Scientist: The target is thioredoxin peroxidase from sordariomyceta: MRAPSNPVRAPCIYESPPPTQPPPTPDTQPPSQPANHPRQQIMPTLKVGDSFPDDVAFAYIPPSAEGDIKVCGIPQQYDASKEFKAKKVILVSVPGAFTPTCQASHLPSYLDNKARLRAKGVDHVVVVAFNDPYVMSAWGKANAVADDFVIFASDADAKFSKSIGWNLGERTARYAIVVDHGKVVYASRDDDPKSIDQSGAETVLGKL
The starting minibinder is: MKELREIRRMIKKAKNLEELRIVFRKILKADRMLERMYRRAVKRGGNKKEIKEVEKEMQELARLRRMFRRKMMEILQ

In silico complex, binder last:
């Protein structure tokens, strides 16, 4: 008898209850307190050595051999926290699909280096932006990408990027985070909108 | 590499999305072939000359992806 097919419970909420917070990092705080005061005084950031946060999900349309940009797939949840705990993943954030630096430099740096990244043990590159999953899927098709290595996903409303302070207003910032079986081993943001010096694939390859 | 030269020719001649779907599948096949060649070269002790030759072909495929994208956007206009 096959195991029963249980539907995955839908993601319930983005907004965590107000008392939930990541713990403060001791390397940047005076040792004077924390009595579980989460809301206003702590900006959760990710740095090398941190565990990747729980309950992070993106929206995506799984890749297929269908190359027609006019053919829509069906959005599904990509459970990033679960996937990143089990794998070595590069999370790559761009401010917008099809935009100049993202299209000309940032995404190509990863596409040009797929084999080198695989040889370093990377299981996936997950590319996110604030765009909806249909735009992200079309962006993958426009670049002739339909493998299971480079995944195009939506950080809807920049929810994850905002939760780590790496948004640009309503958009996601330009950054890369390497997560190795749940542990952050690289995390950096590019503050210059035309730069991929911190988040491009060549720099990330040097940190693997 | 013969496969990549054929893909280049097909992109230049493509007139519609149906022809690009054929190119799309050929790009996927070439991508898988090159990744297997790369993994084998690394596994055989990392022969740097062999690895550089495969990387040269991977760079050409990356250029072909950019040509494919430009052609697709042109056809969709």

Colleague: Every structure and outcome here is a computed prediction, with no experimental confirmation.

Scientist: The first trial changes the binder's third helix. Is the Ala62Gly variant a stronger binder?

Colleague: Yes, it's predicted to be far stronger. The starting design has no reliable placement on the target, whereas this one settles with Gly62 just grazing the target's Asp112. Removing the methyl group may let the helix approach more closely. This becomes the template, the best design so far, on which the next change is made.

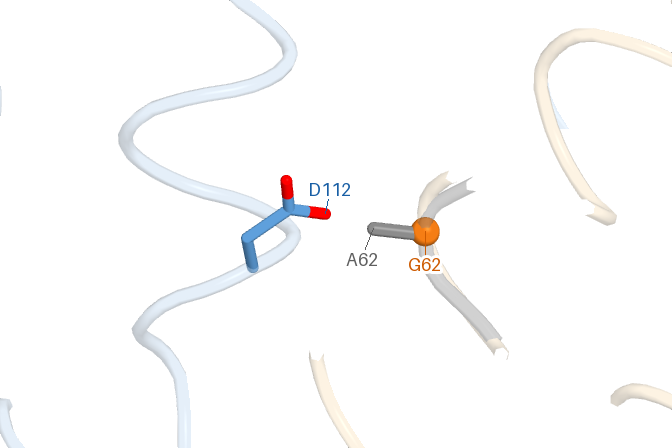
Ala62Gly near the target's Asp112, with the old binder laid onto the new pose; in close-ups the old side chain is gray, the new one orange and target residues blue. Each close-up shows one of several predicted models, with close polar atoms joined by dashes; the description keeps to bonds found in a majority of the models.

Scientist: Is the Glu55Asp variant, also in helix 3, predicted to bind more strongly?

Colleague: No, it appears comparable. Both acids form a salt bridge with the target's Arg116, so the shorter one seems to reach well enough. The binder's Glu35 loses contact with the target's Ala115, and its Arg69 loses a hydrogen bond to Gln103, at little apparent cost. The template keeps glutamate.

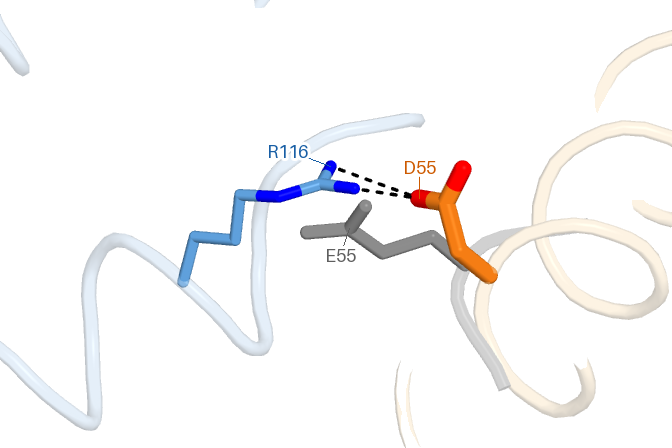
Glu55Asp beside the target's Arg116.

Scientist: Does Phe24Tyr, in helix 2, weaken the interaction?

Colleague: Yes, the predicted interaction weakens. Phe24 nestles among the target's Ala65, Gly67, Lys141, Ala144 and Ala146. Tyrosine keeps those neighbors, touches Glu66 and hydrogen bonds to the backbone of Ser64, but the binder's Arg21 comes away from the target's Asp68. Accommodating the hydroxyl may cost more than its bond returns, so Phe24 stays.

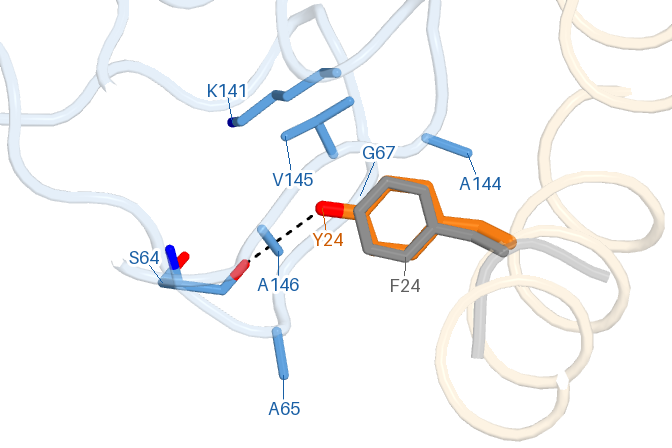
Phe24Tyr among the target's Ser64, Ala65, Gly67, Lys141, Ala144 and Ala146.

Scientist: How would you rate Arg65Asn, in helix 3?

Colleague: Very harmful, by the prediction. Arg65 lies against the target's Asn143 and hydrogen bonds to the backbone of Asn143 and Ala144, despite the like charge of Lys114 nearby. With asparagine, the binder can no longer be placed reliably. The shorter side chain probably can't reproduce those bonds, and the change is dropped.

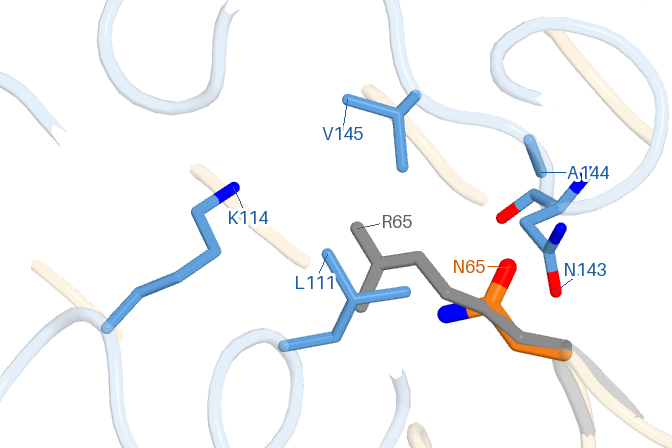
Arg65Asn near the target's Lys114, Asn143 and Ala144, with the variant laid onto the earlier design's pose.

Scientist: One turn along that helix, is the Arg69Phe variant a stronger binder?

Colleague: Yes, much stronger in the prediction. Arg69 touches the target's Gln103 and Ala142, with a hydrogen bond to Gln103. Phenylalanine gives up that bond but keeps both neighbors and reaches the target's Phe98, as does the binder's Met73 now. Covering this largely nonpolar patch seems to outweigh both the lost bond and the loss of Glu35's contact with the target's Ala115. Phe69 joins Gly62 in the template.

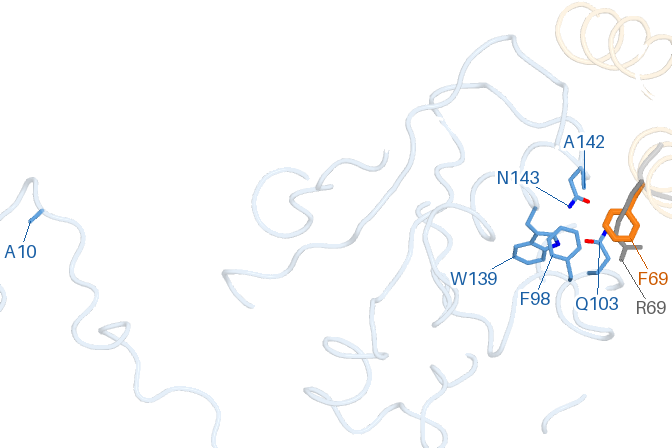
Arg69Phe with the target's Phe98, Gln103, Trp139 and Ala142.

Scientist: Next door, is the Phe68Leu variant predicted to bind more strongly?

Colleague: No, it appears to bind more weakly. The ring spans the target's Ala142 and Ala144, while leucine reaches only Ala144. Alanines offer little surface of their own, so a broad side chain probably covers them better. The template keeps its ring.

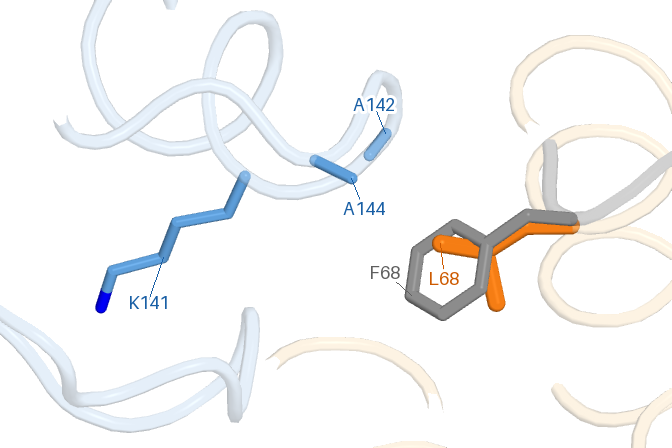
Phe68Leu beside the target's Lys141, Ala142 and Ala144.

Scientist: Does Leu17Phe, in helix 2, weaken the interaction?

Colleague: No, the modelled interaction is essentially unaffected. Leu17 rests against the target's Lys70. Phenylalanine adds Ile69 of the same loop, and the binder's Glu35 regains the target's Ala115, but the extra contact brings no clear benefit. Leucine stays.

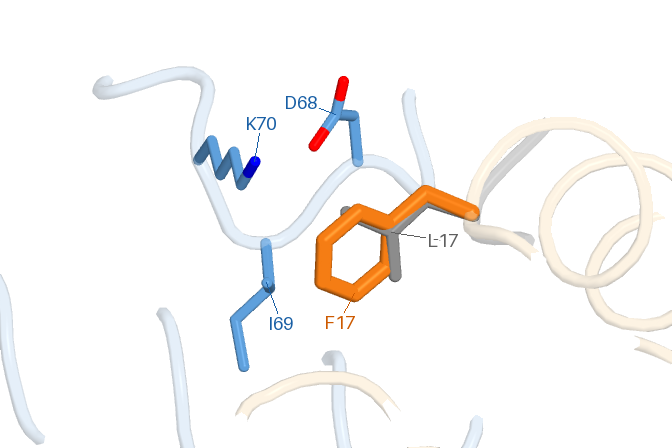
Leu17Phe beside the target's Asp68, Ile69 and Lys70.

Scientist: How does Arg65Tyr rate as a change to the binder?

Colleague: Very harmful, the prediction suggests. As with asparagine, no dependable binding pose emerges. Tyrosine is large and can donate a hydrogen bond, but its rigid ring presumably can't match arginine's flexible reach to the backbone of the target's Asn143 and Ala144. Arg65 is retained.

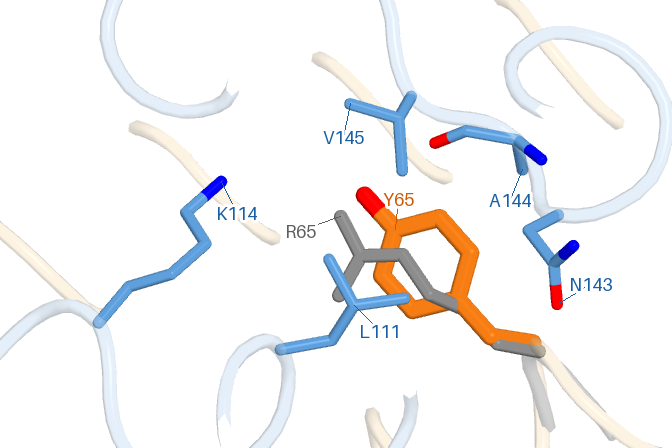
Arg65Tyr near the target's Lys114, Asn143 and Ala144, with the variant laid onto the earlier design's pose.

Scientist: With Phe69 now in the template, is the Glu55Asp variant a stronger binder?

Colleague: No, it's expected to bind about as well. The salt bridge to the target's Arg116 survives the shortening again, and the template is unchanged.

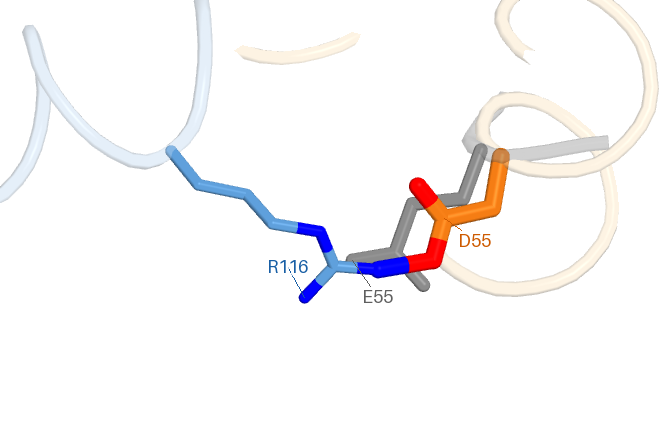
Glu55Asp and the target's Arg116.

Scientist: Is the Phe68Tyr variant predicted to bind the target more strongly?

Colleague: Yes, it appears to bind more strongly. Tyrosine covers the target's Ala142 and Ala144 just as phenylalanine does, with no new hydrogen bond to the target. The binder's Glu35 regains the target's Ala115, but that also happens with Leu17Phe to no clear effect, so the contacts don't explain the gain. Tyr68 goes into the template.

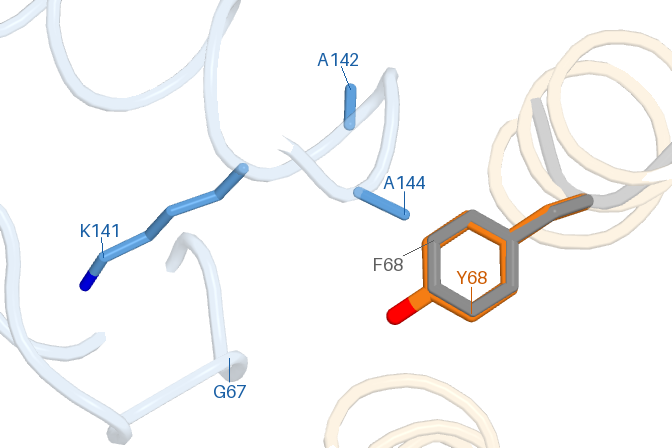
Phe68Tyr with the target's Gly67, Lys141, Ala142 and Ala144.

Scientist: Does Arg21Lys, in helix 2, weaken the interaction?

Colleague: No, the predicted binding is much the same. Arg21 forms a salt bridge with the target's Glu66 and leans on Asp68, and lysine keeps only the Asp68 contact. A positive charge near this acidic loop may be enough without that particular bridge. The template keeps arginine.

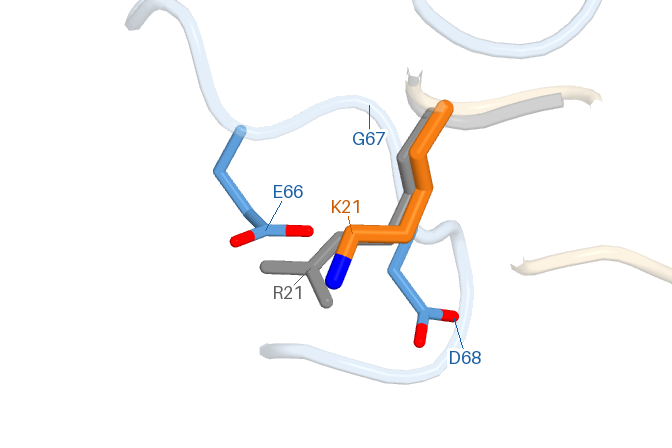
Arg21Lys beside the target's Glu66, Gly67 and Asp68.

Scientist: How would you rate Arg65Pro?

Colleague: Most likely very harmful to predicted binding. Proline touches the target's Leu111 and Asn143, but arginine's hydrogen bonds to the target backbone are gone, and proline tends to distort a helix. Helix 2 rearranges its contacts too: Phe24 and Leu28 gain the target's Val145 and Ala65, while Leu17 loses Lys70, and Glu35 and Tyr38 lose Ala115. Arg65 stays, its backbone bonds being the likeliest thing these replacements all lack.

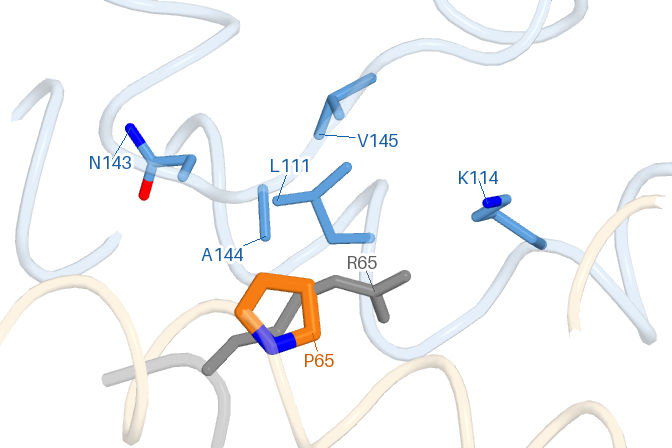
Arg65Pro with the target's Leu111, Lys114, Asn143 and Ala144.

Scientist: On the template carrying Tyr68, is the Glu55Asp variant a stronger binder?

Colleague: No, it's again predicted to bind about as well. Either acid pairs with the target's Arg116, which suggests that side chain length matters little here. Glu55 remains.

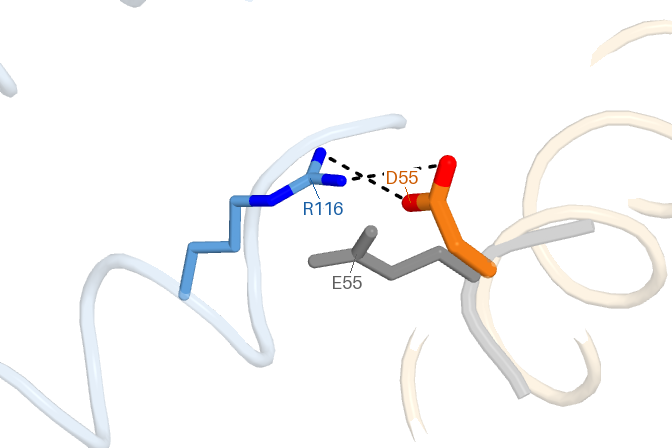
Glu55Asp next to the target's Arg116.

Scientist: Is the Phe69Ile variant predicted to bind more strongly?

Colleague: No, it appears to bind far more weakly. Isoleucine still touches the target's Phe98 and Ala142 but loses Gln103. The binder's Leu17 and Leu76 also come away from the target's Lys70 and Ile69, respectively. A smaller side chain, branched close to the backbone, probably fills this site poorly and loosens the fit elsewhere. It isn't kept.

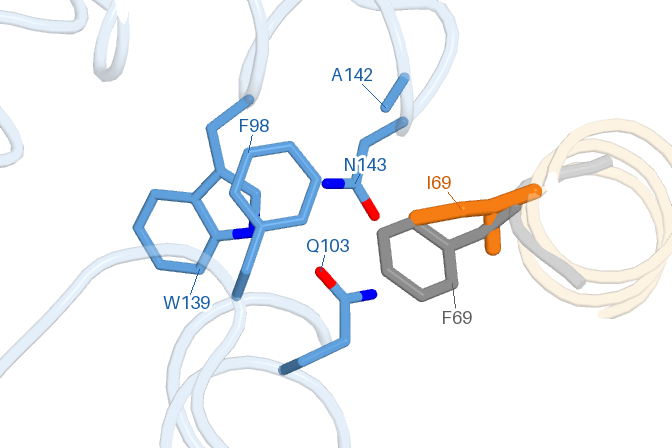
Phe69Ile with the target's Phe98, Gln103, Trp139 and Ala142.

Scientist: Does Phe69Leu weaken the interaction?

Colleague: Yes, it weakens the modelled interaction, though less than isoleucine does. Leucine keeps the target's Gln103 and Ala142 but misses Phe98. The binder's Leu17 also loses the target's Lys70, and Glu55 loses its bridge to Arg116. Of the residues tried here, only phenylalanine spans Phe98, Gln103 and Ala142 together, so shape seems to matter as well as hydrophobicity. Phe69 stays.

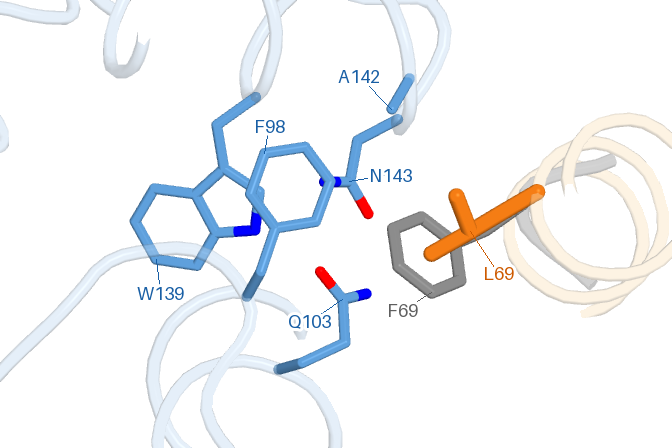
Phe69Leu with the target's Phe98, Gln103, Trp139 and Ala142.

Scientist: How does Asp31Thr, in helix 2, rate?

Colleague: Harmful, going by the prediction. Asp31 forms a salt bridge with the target's Lys114, although it sits near the like charge of Asp147. Threonine only brushes Lys114. The binder's Glu35 takes over the bridge but leaves Ala115, while Glu55 loses Arg116 and Arg65 loses its bond to the Asn143 backbone. Aspartate may help hold this whole polar network together, and it stays.

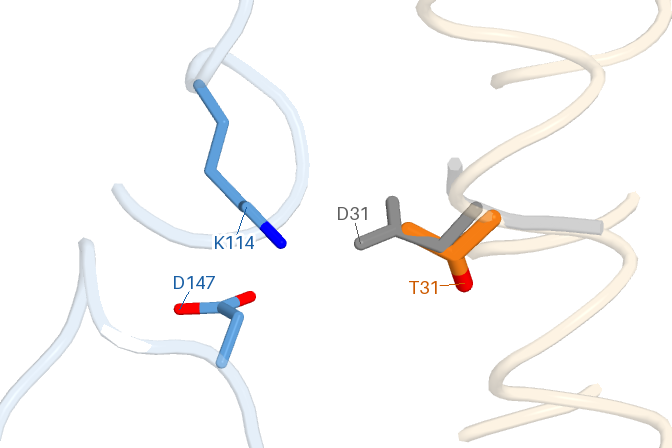
Asp31Thr near the target's Lys114 and Asp147.

Scientist: Is the Gly62Arg variant a stronger binder?

Colleague: No, it's predicted to be far weaker. Where glycine only skims the target's Asp112, arginine presses against it and forms a salt bridge. But the binder's Arg66 loses its own bridge to Asp112, so one pairing merely replaces another. Since alanine also fares much worse than glycine, there is probably little room for a side chain here. Gly62 is retained.

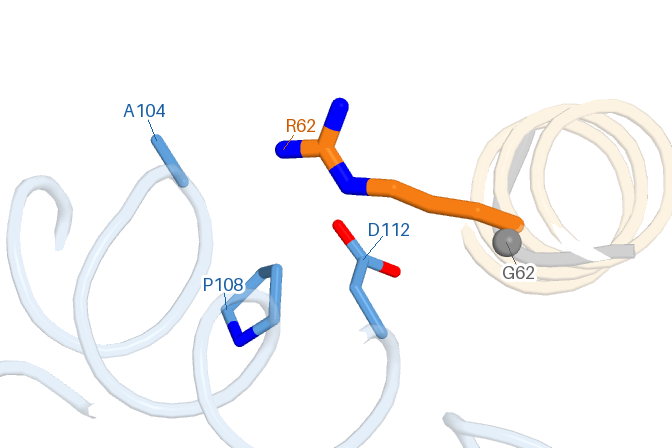
Gly62Arg with the target's Ala104, Pro108 and Asp112.

Scientist: Which design comes out best overall?

Colleague: The template carrying Ala62Gly/Phe68Tyr/Arg69Phe, which has a confidently modelled interface and is predicted to bind far better than the start. Its sequence is: MKELREIRRMIKKAKNLEELRIVFRKILKADRMLERMYRRAVKRGGNKKEIKEVEKEMQELGRLRRMYFRKMMEILQ

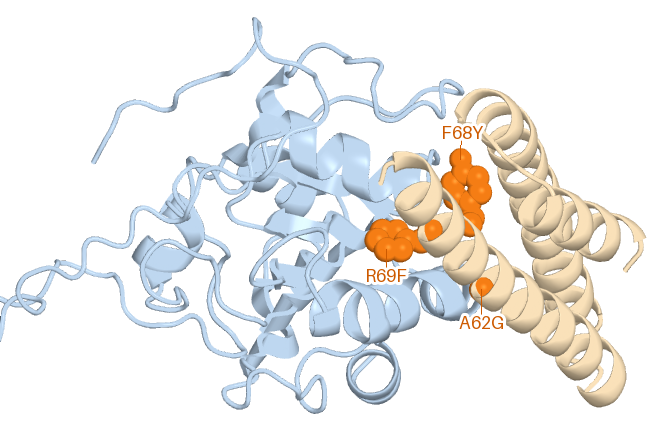
The whole final complex, with the target pale blue, the binder pale orange and the side chains that differ from the start as orange spheres.

Scientist: So what does this target want from a binder?

Colleague: The predictions favor a close-fitting helix 3, with glycine at binder position 62 opposite the target's Asp112, and arginine at 65 to bond with the backbone of Asn143 and Ala144. They favor aromatic rings on the nonpolar patches: phenylalanine at 69 across the target's Phe98, Gln103 and Ala142, tyrosine at 68 over Ala142 and Ala144, and, from helix 2, phenylalanine at 24 between the stretches around Ala65 and Ala144.

Among the charged contacts, they favor aspartate at 31 facing the target's Lys114. The binder's Arg66 pairs with the target's Asp112 and Glu35 with Arg118, though neither is changed in any trial. Other positions look more forgiving: either acid at 55, arginine or lysine at 21, and leucine or phenylalanine at 17.

The predictions argue against adding bulk at 62, replacing Arg65, swapping the rings at 68 or 69 for aliphatic side chains, adding a hydroxyl at 24, or trading Asp31 for threonine. A new hydrogen bond or salt bridge can still leave predicted binding weaker, so each is best judged alongside the contacts it displaces.